The target is riboflavin kinase from Devosia riboflavina.

Target sequence (its residues are written without a prefix): MGIRLSGCVIHGDKRGRKLGFPTANLSIAPGVELPPDGVYSCIVWLPGQTTHHGATASVGNNPTFDDVKERRVEIYIHDFDGTLYGHELNICLLTRLRDMRRFSGLDDLTGQTERDVAQSRAMLAHHALTGLLP

Starting antibody Fv (heavy chain H: and light chain L:, each numbered sequentially): VH: QVQLVQSGAEVKKPGASVKVSCKASGYTFTDYYMNWMRQAPGQGLEWMGWINPDSGGTTYADKFQGRVTFTLDTSISTAYMELSRLRSDDTAVYYCARYGDYEGYFDYWGQGTLVTVSS VL: DVVMTQSPLSLPVTLGQPASISCRSSQSLLHRSGKTYLHWYLQKPGQSPQLLIYLGSNRASGVPDRFSGSGSGTDFTLKISRVEAEDVGVYYCMQALQWPYTFGQGTKLEIK

The predicted pose of the binder on its target:
């Protein structure tokens, strides 16, 4: 169930860290078809781990004022404060929470991010995800 | 020591394009957004937008959307601003500036590039 | 867009005397984190702008302590306790809570 993706963390979004939601950009192999653009509730595994972490992901273009040249996968791992750079992540996108949208500023972006993370946590709390493997 | 060095002054005719470069040194180029501002002669400052040098993502102020393009060459730590379909009221000094600690302030600025648009 | 209004636009000051520049925003610049997204810059004659004060009241590196920023909500003040000749230039406030970022019109400080 859900959409499986894998990729290496190439860089984190330093702005997200300052706002309390450190995100990782994933390098997805060329030719891999991404799911529809949007914000997703998901789970993620680090290399060599069989337990998963809850996460919130965005799939699509840069969510700011203009059309983005390429689609991206950015992940905020819930309750995780370790380094992600250089790790290969396996993820499973579970529930699409909303469409991508433009923001009018920092307050708008932060407020929406808080709501997305809260919704993602609630969705994950309702699912029995025990025993899922990468 | 952080330094932003911009390309030299340009004189252009209406309808042309201009591309201004901003070479960064003294810090990790991909860690800080690059912003562009302009200042018409005798006027105040106007924010044009930013580029995230890590992802290549851009934000353009609505006023410039469709005429401005920000690009990068990360191998030489350089950002570029291209403004097309120039008009006489695009005559200004154009600045690049580094985004400080992602708190929306510009802690280091380039020296500015005068672009003059005249017939 | 958030409108930033500075007062006065021209500020002649006698050397050694205090100076005060007011900045008002058309909406609150207080973010839900408790930070105030109001910054101040000085553009000396013939130079690019330089950061003076960030997040309402923090002095940027190398800025003398005679400069101070205060205020909250929509009303902000930059103070210079004793004006020196090197302080001549145009002072700008800027908001960074909403996009596009917007600047005040500038206050030209000059010595009488």
């Amino acid at each position: 169930m859900g959409i499986r993706l894998s990729g290496c963390v190439i860089h984190g979004d330093k702005r997200g860290r300052k706002l309390g939601f450190p995100t990782a950009n994933l390098s997805i192999a060329p030719g891999v078809e991404l799911p529809p653009d949007g914000v997703y509730s998901c789970i993620v595994w680090l290399p060599g781990q069989t337990t998963h972490h809850g996460a919130t992901a965005s799939v699509g273009n840069n969510p700011t004022f203009d059309d983005v040249k390429e689609r991206r996968v950015e992940i905020y791992i819930h309750d995780f404060d370790g380094t992600l750079y250089g790790h290969e992540l396996n993820i499973c996108l579970l529930t699409r929470l909303r469409d991508m949208r433009r923001f009018s500023g920092l307050d708008d972006l932060t407020g929406q991010t808080e709501r997305d993370v809260a919704q993602s946590r609630a969705m994950l709390a309702h699912h029995a995800l025990t025993g899922l493997l990468p | 020591q952080v330094q932003l060095v911009q390309s030299g002054a340009e004189v252009k005719k209406p309808g042309a394009s201009v591309k201004v470069s901003c070479k960064a040194s003294g810090y990790t180029f991909t860690d800080y957004y690059m912003n562009w501002m302009r200042q018409a002669p005798g006027q105040g400052l106007e924010w044009m937008g930013w580029i995230n040098p890590d992802s290549g993502g851009t934000t353009y102020a609505d006023k410039f959307q469709g005429r401005v393009t920000f690009t990068l060459d990360t191998s030489i730590s350089t950002a570029y601003m291209e403004l097309s379909r120039l008009r006489s009221d695009d005559t200004a000094v154009y600045y690049c500036a580094r985004y400080g600690d992602y708190e929306g302030y510009f802690d280091y600025w380039g020296q500015g590039t005068l672009v003059t648009v005249s017939s | 867009d958030v409108v930033m209004t500075q007062s006065p636009l021209s500020l002649p000051v006698t050397l050694g005397q205090p100076a005060s520049i007011s900045c008002r925003s058309s909406q609150s610049l207080l973010h839900r984190s408790g930070k105030t997204y109001l910054h101040w810059y000085l553009q000396k004659p013939g130079q690019s702008p330089q950061l003076l004060i960030y997040l309402g009241s923090n002095r940027a590196s190398g800025v003398p302590d005679r400069f101070s920023g205060s205020g909250s909500g929509t009303d902000f003040t930059l103070k210079i306790s004793r004006v020196e000749a090197e302080d001549v230039g145009v002072y700008y406030c800027m908001q960074a809570l909403q996009w596009p970022y917007t600047f005040g019109q500038g206050t030209k400080l000059e010595i009488k």

All structures and outcomes here are computed predictions rather than measurements, and real binding may differ.

Would the antibody be predicted to bind better or worse after H:Tyr102→Asp and L:Gln98→Ser?

Result: Worse, so the starting design remains the baseline. An aromatic ring in CDR-H3 becomes a short acid, and an amide in CDR-L3 becomes a small hydroxyl. Neither design can be placed reliably on the target, so there are no contacts to explain the drop.

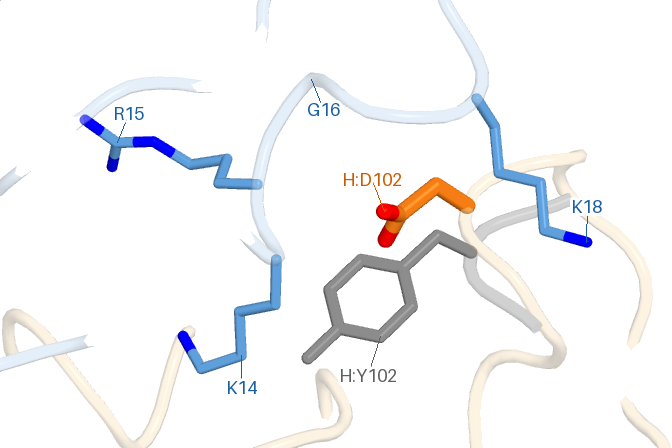
H:Tyr102→Asp, with the old side chain in gray, the new one in orange, and target Lys14, Arg15, Gly16 and Lys18 in blue. Here and below, any dashes link polar atoms that lie close in one sampled model; the text follows the consensus of the predictions, so the two can differ.

Is predicted binding enhanced by H:Tyr33→Trp together with H:Tyr99→Glu?

Result: Yes, enhanced, and this becomes the baseline. The antibody now takes a defined position, with H:Trp33 in CDR-H1 lying against Arg15. H:Glu99 in CDR-H3 has no consistent partner, though an acid may suit a target stretch carrying Lys14, Arg15 and Lys18. Either change could be responsible.

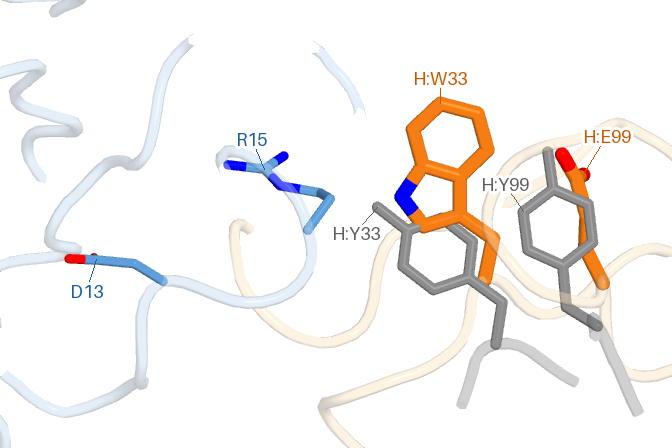
H:Tyr33→Trp and H:Tyr99→Glu, with target Asp13 and Arg15.

Suppose we swap in H:Trp33→Tyr and H:Glu103→Tyr. Would that be an upgrade?

Result: Yes, a predicted upgrade, and both changes carry forward. The restored H:Tyr33 still rests on Arg15 and adds a hydrogen bond to it. In CDR-H3, H:Tyr103 lies against Lys18, as the glutamate did. The hydrogen bond is a plausible source of the gain, but the two changes are not separated.

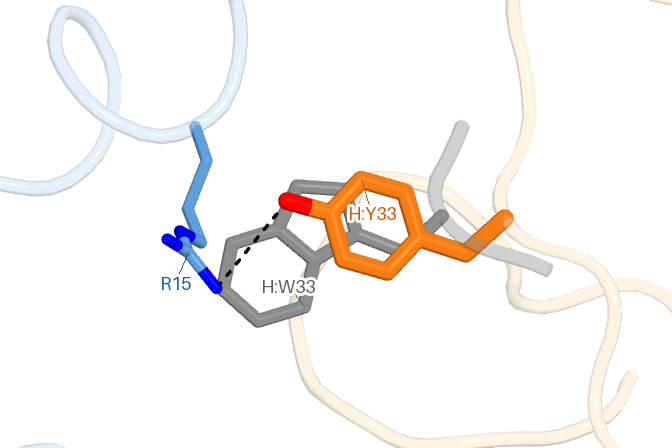
H:Trp33→Tyr, with target Arg15.

Could you say whether H:Tyr103→Glu with L:Gln98→Arg is favourable for binding?

Result: Neutral in the prediction, so the baseline stays. L:Gln98 only grazes Ser104, Gly105 and Asp107, whereas the longer arginine hydrogen bonds to Ser104. Against that, H:Glu103 keeps little of the tyrosine's contact with Lys18, L:Lys35 comes near that same positive charge, and H:Thr74 leaves Phe65. The gain and the losses may cancel.

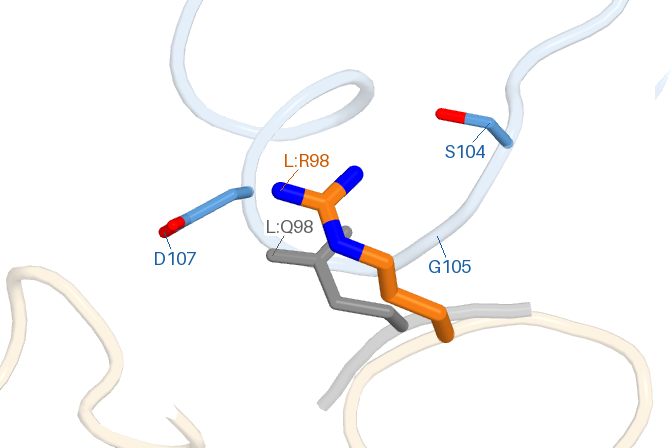
L:Gln98→Arg, with target Ser104, Gly105 and Asp107.

Would binding be better or worse after H:Tyr103→Glu and H:Gly104→Ala?

Result: Slightly worse, as modelled, and neither change is kept. Again the glutamate only brushes Lys18. H:Ala104, like the glycine before it, makes no lasting contact. The small cost could come from looser packing on Lys18 or from a less flexible CDR-H3.

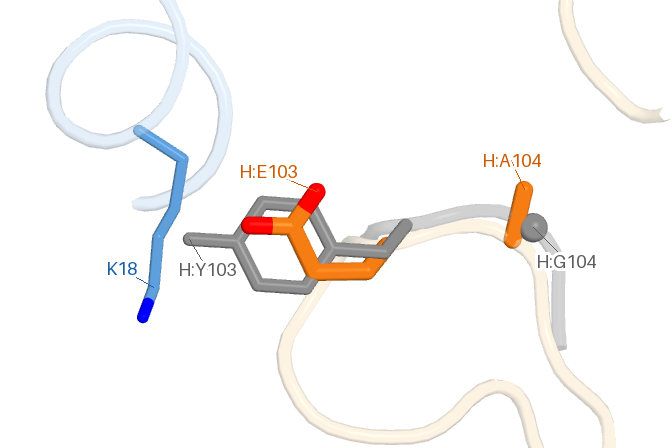
H:Tyr103→Glu and H:Gly104→Ala, with target Lys18.

Does the design with H:Asp54→Tyr and H:Tyr103→Glu enhance binding?

Result: Yes, predicted binding is enhanced, giving a new baseline. In CDR-H2, H:Asp54 has a backbone hydrogen bond to Arg72. The tyrosine instead spreads along His11, Gly12 and Asp13, and H:Tyr33 gains a hydrogen bond to Asp13. H:Glu103 hardly reaches Lys18 and brings no gain in its earlier pairings, which points to the new ring without proving it.

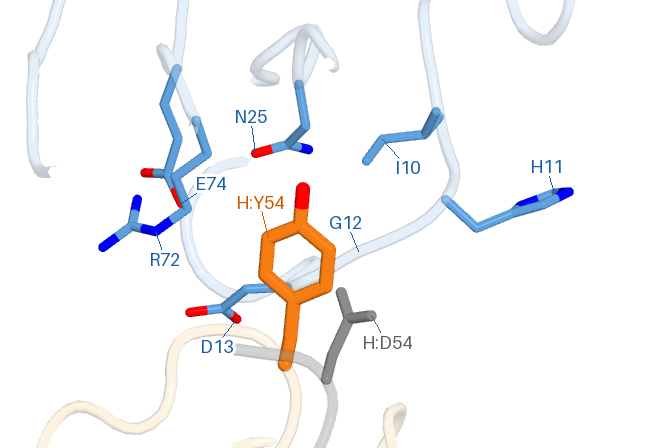
H:Asp54→Tyr, with target His11, Gly12, Asp13 and Arg72.

Suppose H:Tyr54→Asp, L:Ser33→Tyr and L:Lys35→Glu go in together. Is that an upgrade?

Result: No, more of a wash in the prediction, and the baseline holds. In CDR-L1, where the serine has no regular contact, L:Tyr33 reaches Leu19, Thr110 and Glu114 and hydrogen bonds to Glu114. L:Glu35 stays unengaged, like the lysine. H:Asp54 hydrogen bonds to His11 and, through the backbone, to Arg72, but the ring's cover of Gly12 and Asp13 goes, as does the bond from H:Tyr33 to Asp13. Gains in one place seem to offset losses in another.

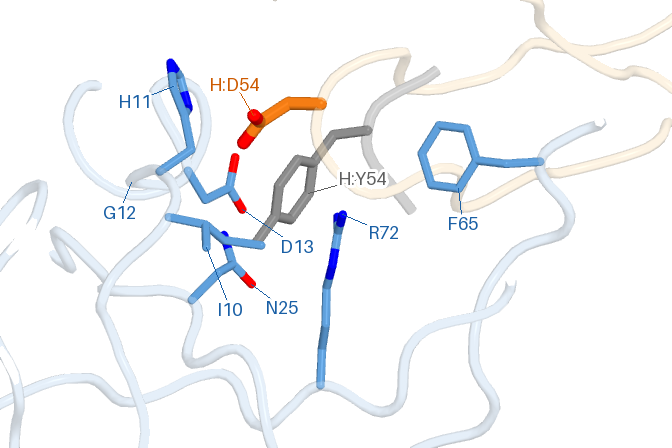
H:Tyr54→Asp, with target His11, Gly12, Asp13, Phe65 and Arg72.

Is the pair L:Arg32→Asn and L:Tyr37→Leu favourable for binding?

Result: No, it is predicted to be strongly unfavourable, and is dropped. In CDR-L1, L:Arg32 lies on Thr110 and forms a salt bridge with Glu114. The shorter, neutral asparagine keeps the Thr110 contact but cannot make the bridge. L:Leu37 meets Leu106 as the tyrosine does, while across the interface H:Tyr54 comes away from His11 and Gly12. The lost charge pair is the likeliest cause, though the leucine may share the blame.

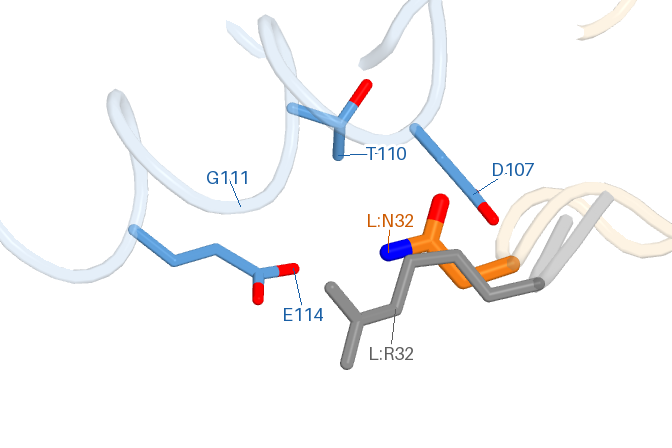
L:Arg32→Asn, with target Asp107, Thr110, Gly111 and Glu114.

Should we expect better or worse binding after H:Tyr54→Asp, L:Ser33→Tyr and L:Ala96→His?

Result: Worse, by the prediction, so the baseline is unchanged. L:Tyr33 again bonds to Glu114, and H:Asp54 holds on to His11. In CDR-L3, L:Ala96 only skims Leu106, whereas the histidine presses against it. The antibody shifts, gaining hydrogen bonds to Thr64, Asp66 and Arg72 but losing others, along with the contact between H:Leu72 and Phe65. A bulky polar ring may fit poorly beside hydrophobic Leu106.

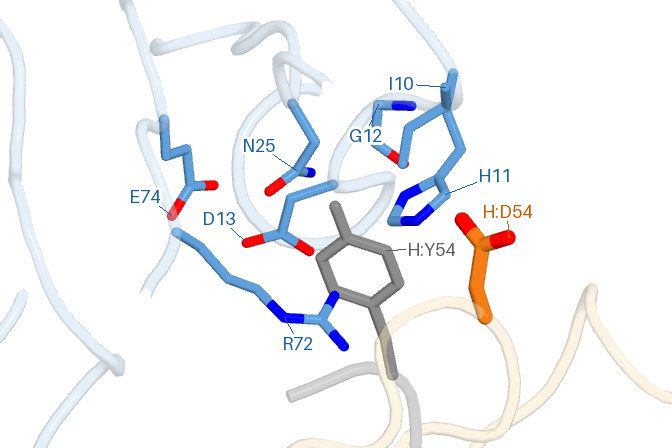
H:Tyr54→Asp, with target His11, Gly12, Asp13, Arg72 and Glu74.

Is binding enhanced by H:Asn52→Tyr, H:Tyr54→Asp and L:Ser33→Tyr?

Result: Yes, computed binding is enhanced, and all three join the baseline. L:Tyr33 sits against Thr110 and Glu114 with its hydrogen bond, and its neighbour L:Arg32 now engages Asp107 through packing, a salt bridge and a backbone hydrogen bond.

CDR-H2 actually loosens. H:Tyr52 gives up the asparagine's hydrogen bond to Asp13 and only brushes Lys14, while H:Asp54 replaces the ring's packing with faint contact to His11 and Arg72. The gain therefore seems to lie on the light chain's side, although the changes at H:54 and L:33 bring no net benefit in their earlier combinations.

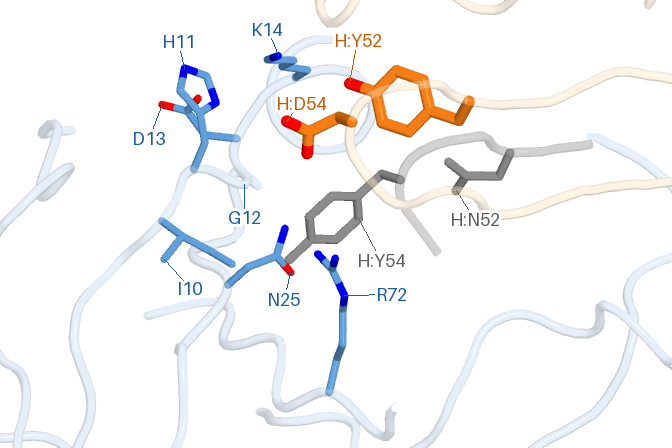
H:Tyr54→Asp and H:Asn52→Tyr, with target His11, Asp13, Lys14 and Arg72.

Suppose the changes are H:Ser55→Glu, H:Glu99→Asp and H:Gly100→Tyr. Would binding get an upgrade?

Result: No, a predicted downgrade, and none is kept. In the baseline, H:Glu99 forms a salt bridge with Arg15, which aspartate, one carbon shorter, fails to make. H:Ser55 lightly touches Asn62 and Arg72, but the glutamate lands near the like charges of Asp13 and Glu74. H:Tyr100 adds only a graze of Lys14 where glycine has none, and H:Tyr102 loses its packing there. Any of these could contribute.

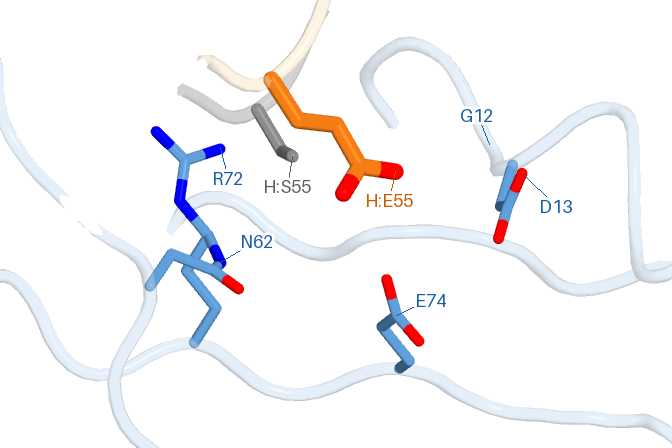
H:Ser55→Glu, with target Asp13, Asn62, Arg72 and Glu74.

Would you call H:Tyr52→Asn, H:Pro53→Ala and H:Ser55→Glu a favourable set?

Result: Yes, slightly favourable as modelled, and it becomes the baseline. All three are in CDR-H2. H:Asn52 drops the tyrosine's faint contact with Lys14, and neither residue at H:53 engages the target. This time H:Glu55 sits at the edge of Asn25, Phe65 and Arg72, so its surroundings seem to depend on the accompanying changes. Such light contacts do not explain the small gain.

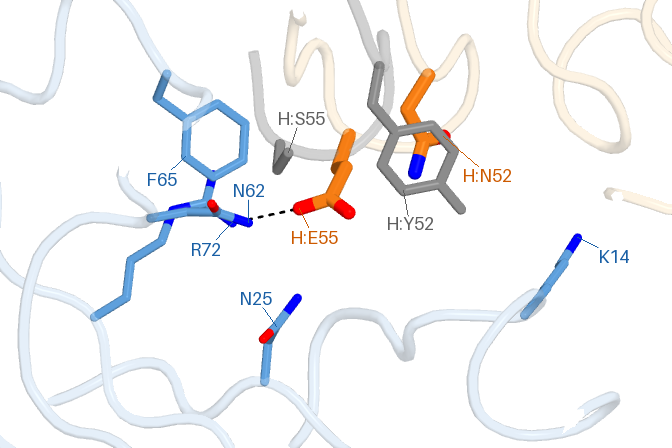
H:Ser55→Glu and H:Tyr52→Asn, with target Lys14, Asn25, Phe65 and Arg72.

Would the antibody bind better or worse after H:Trp50→Gln, H:Gly57→Tyr and H:Thr58→Gln?

Result: Neither, as binding is expected to be similar, and the baseline stays. H:Gln50 skims Arg15 just as the tryptophan does. H:Tyr57 adds packing on Asn62 and Pro63 and a hydrogen bond to Asn62, and H:Gln58 trades a graze of Thr64 for contact with Pro63. Meanwhile, H:Asp101 and H:Glu103 lose their salt bridges to Lys18. What CDR-H2 gains, CDR-H3 appears to give back.

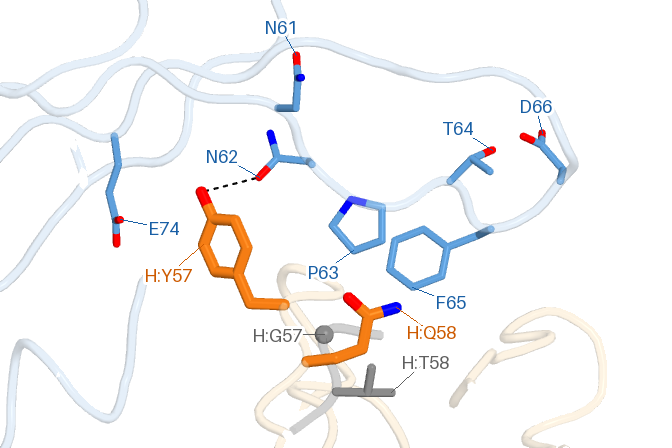
H:Gly57→Tyr and H:Thr58→Gln, with target Asn62, Pro63 and Thr64.

Do H:Ala53→Pro, L:Ala96→Thr and L:Gln98→Tyr enhance binding?

Result: No, predicted binding is essentially unaltered, and the changes are left behind. H:53 and L:96 have no stable contact before or after. L:Tyr98 exchanges the glutamine's hydrogen bond to Ser104 for packing against it, and L:Trp99 gains contact with Leu106. It looks like an even trade.

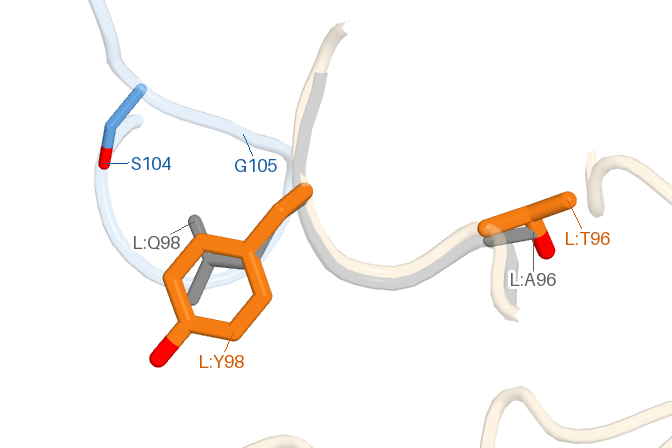
L:Gln98→Tyr and L:Ala96→Thr, with target Ser104 and Gly105.

Suppose we swap in H:Ala53→Pro, H:Gln65→Glu and L:Gln98→Tyr. Would that be an upgrade?

Result: Yes, a predicted upgrade, and all three are kept. L:Tyr98 gives up the hydrogen bond and only grazes Ser104 and Gly105, but L:Trp99 now settles against both Leu106 and Leu109, a good match for its large hydrophobic ring. Neither H:53 nor the framework position H:65 has a regular target contact before or after. The previous design differs only at H:65 and L:96, so the glutamate may help indirectly or alanine may suit L:96 better than threonine. The contacts cannot tell us which.

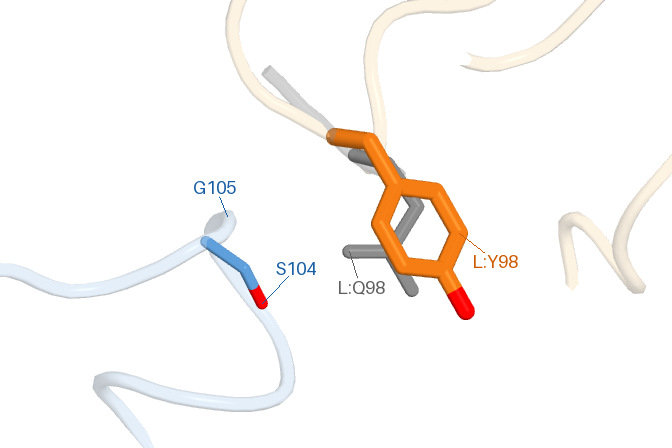
L:Gln98→Tyr, with target Ser104 and Gly105.

This design is the best overall, with a confidently modelled interface and predicted binding far better than at the start. Its net changes are H:Ser55→Glu, H:Gln65→Glu, H:Tyr99→Glu, L:Ser33→Tyr and L:Gln98→Tyr.

Final sequence: VH: QVQLVQSGAEVKKPGASVKVSCKASGYTFTDYYMNWMRQAPGQGLEWMGWINPDEGGTTYADKFEGRVTFTLDTSISTAYMELSRLRSDDTAVYYCAREGDYEGYFDYWGQGTLVTVSS VL: DVVMTQSPLSLPVTLGQPASISCRSSQSLLHRYGKTYLHWYLQKPGQSPQLLIYLGSNRASGVPDRFSGSGSGTDFTLKISRVEAEDVGVYYCMQALYWPYTFGQGTKLEIK

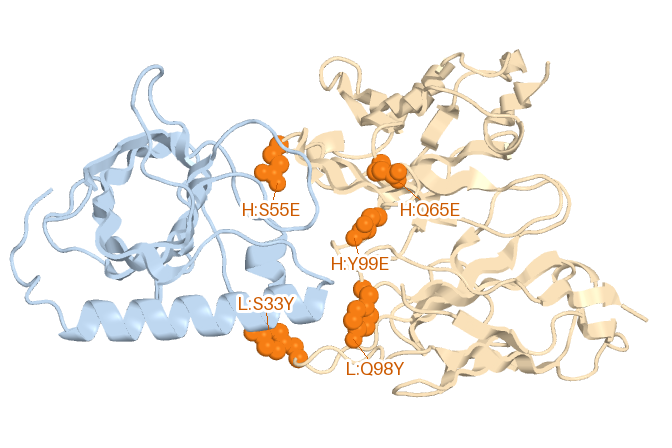
The whole final complex, with the target in pale blue, the antibody in pale orange, and side chains that differ from the start as orange spheres.

So what does this target want? The predictions favour a light chain fitted to the helix from Leu106 to Glu114. That means a long positive side chain at L:32, where arginine bridges Asp107 and Glu114, flanked by rings that can hydrogen bond: L:His31 to Thr110 and L:Tyr33 to Glu114. Aromatics cover the hydrophobic end, with L:Tyr37 on Leu106 and L:Trp99 on Phe103, Leu106 and Leu109. The backbones of L:Leu97 and L:Trp99 pair with those of Leu106 and Ser104.

On the heavy chain, they favour acids facing the target's basic residues: H:Asp101 and H:Glu103 at Lys18, and H:Glu55 at Arg72. H:Tyr102 supplies a ring against Lys14 and Arg15, and H:Asp54 holds His11. Glutamate also appears to suit H:99, although its bridge to Arg15 is not among the final contacts.

The predictions lean against designs that replace L:Arg32 and L:Tyr37, shorten H:Glu99, put a bulky side chain at L:96, or leave an acid beside Asp13 and Glu74, though each warning comes from changes made in combination. They favour adding contacts while keeping the salt bridges to Glu114 and Lys18 intact.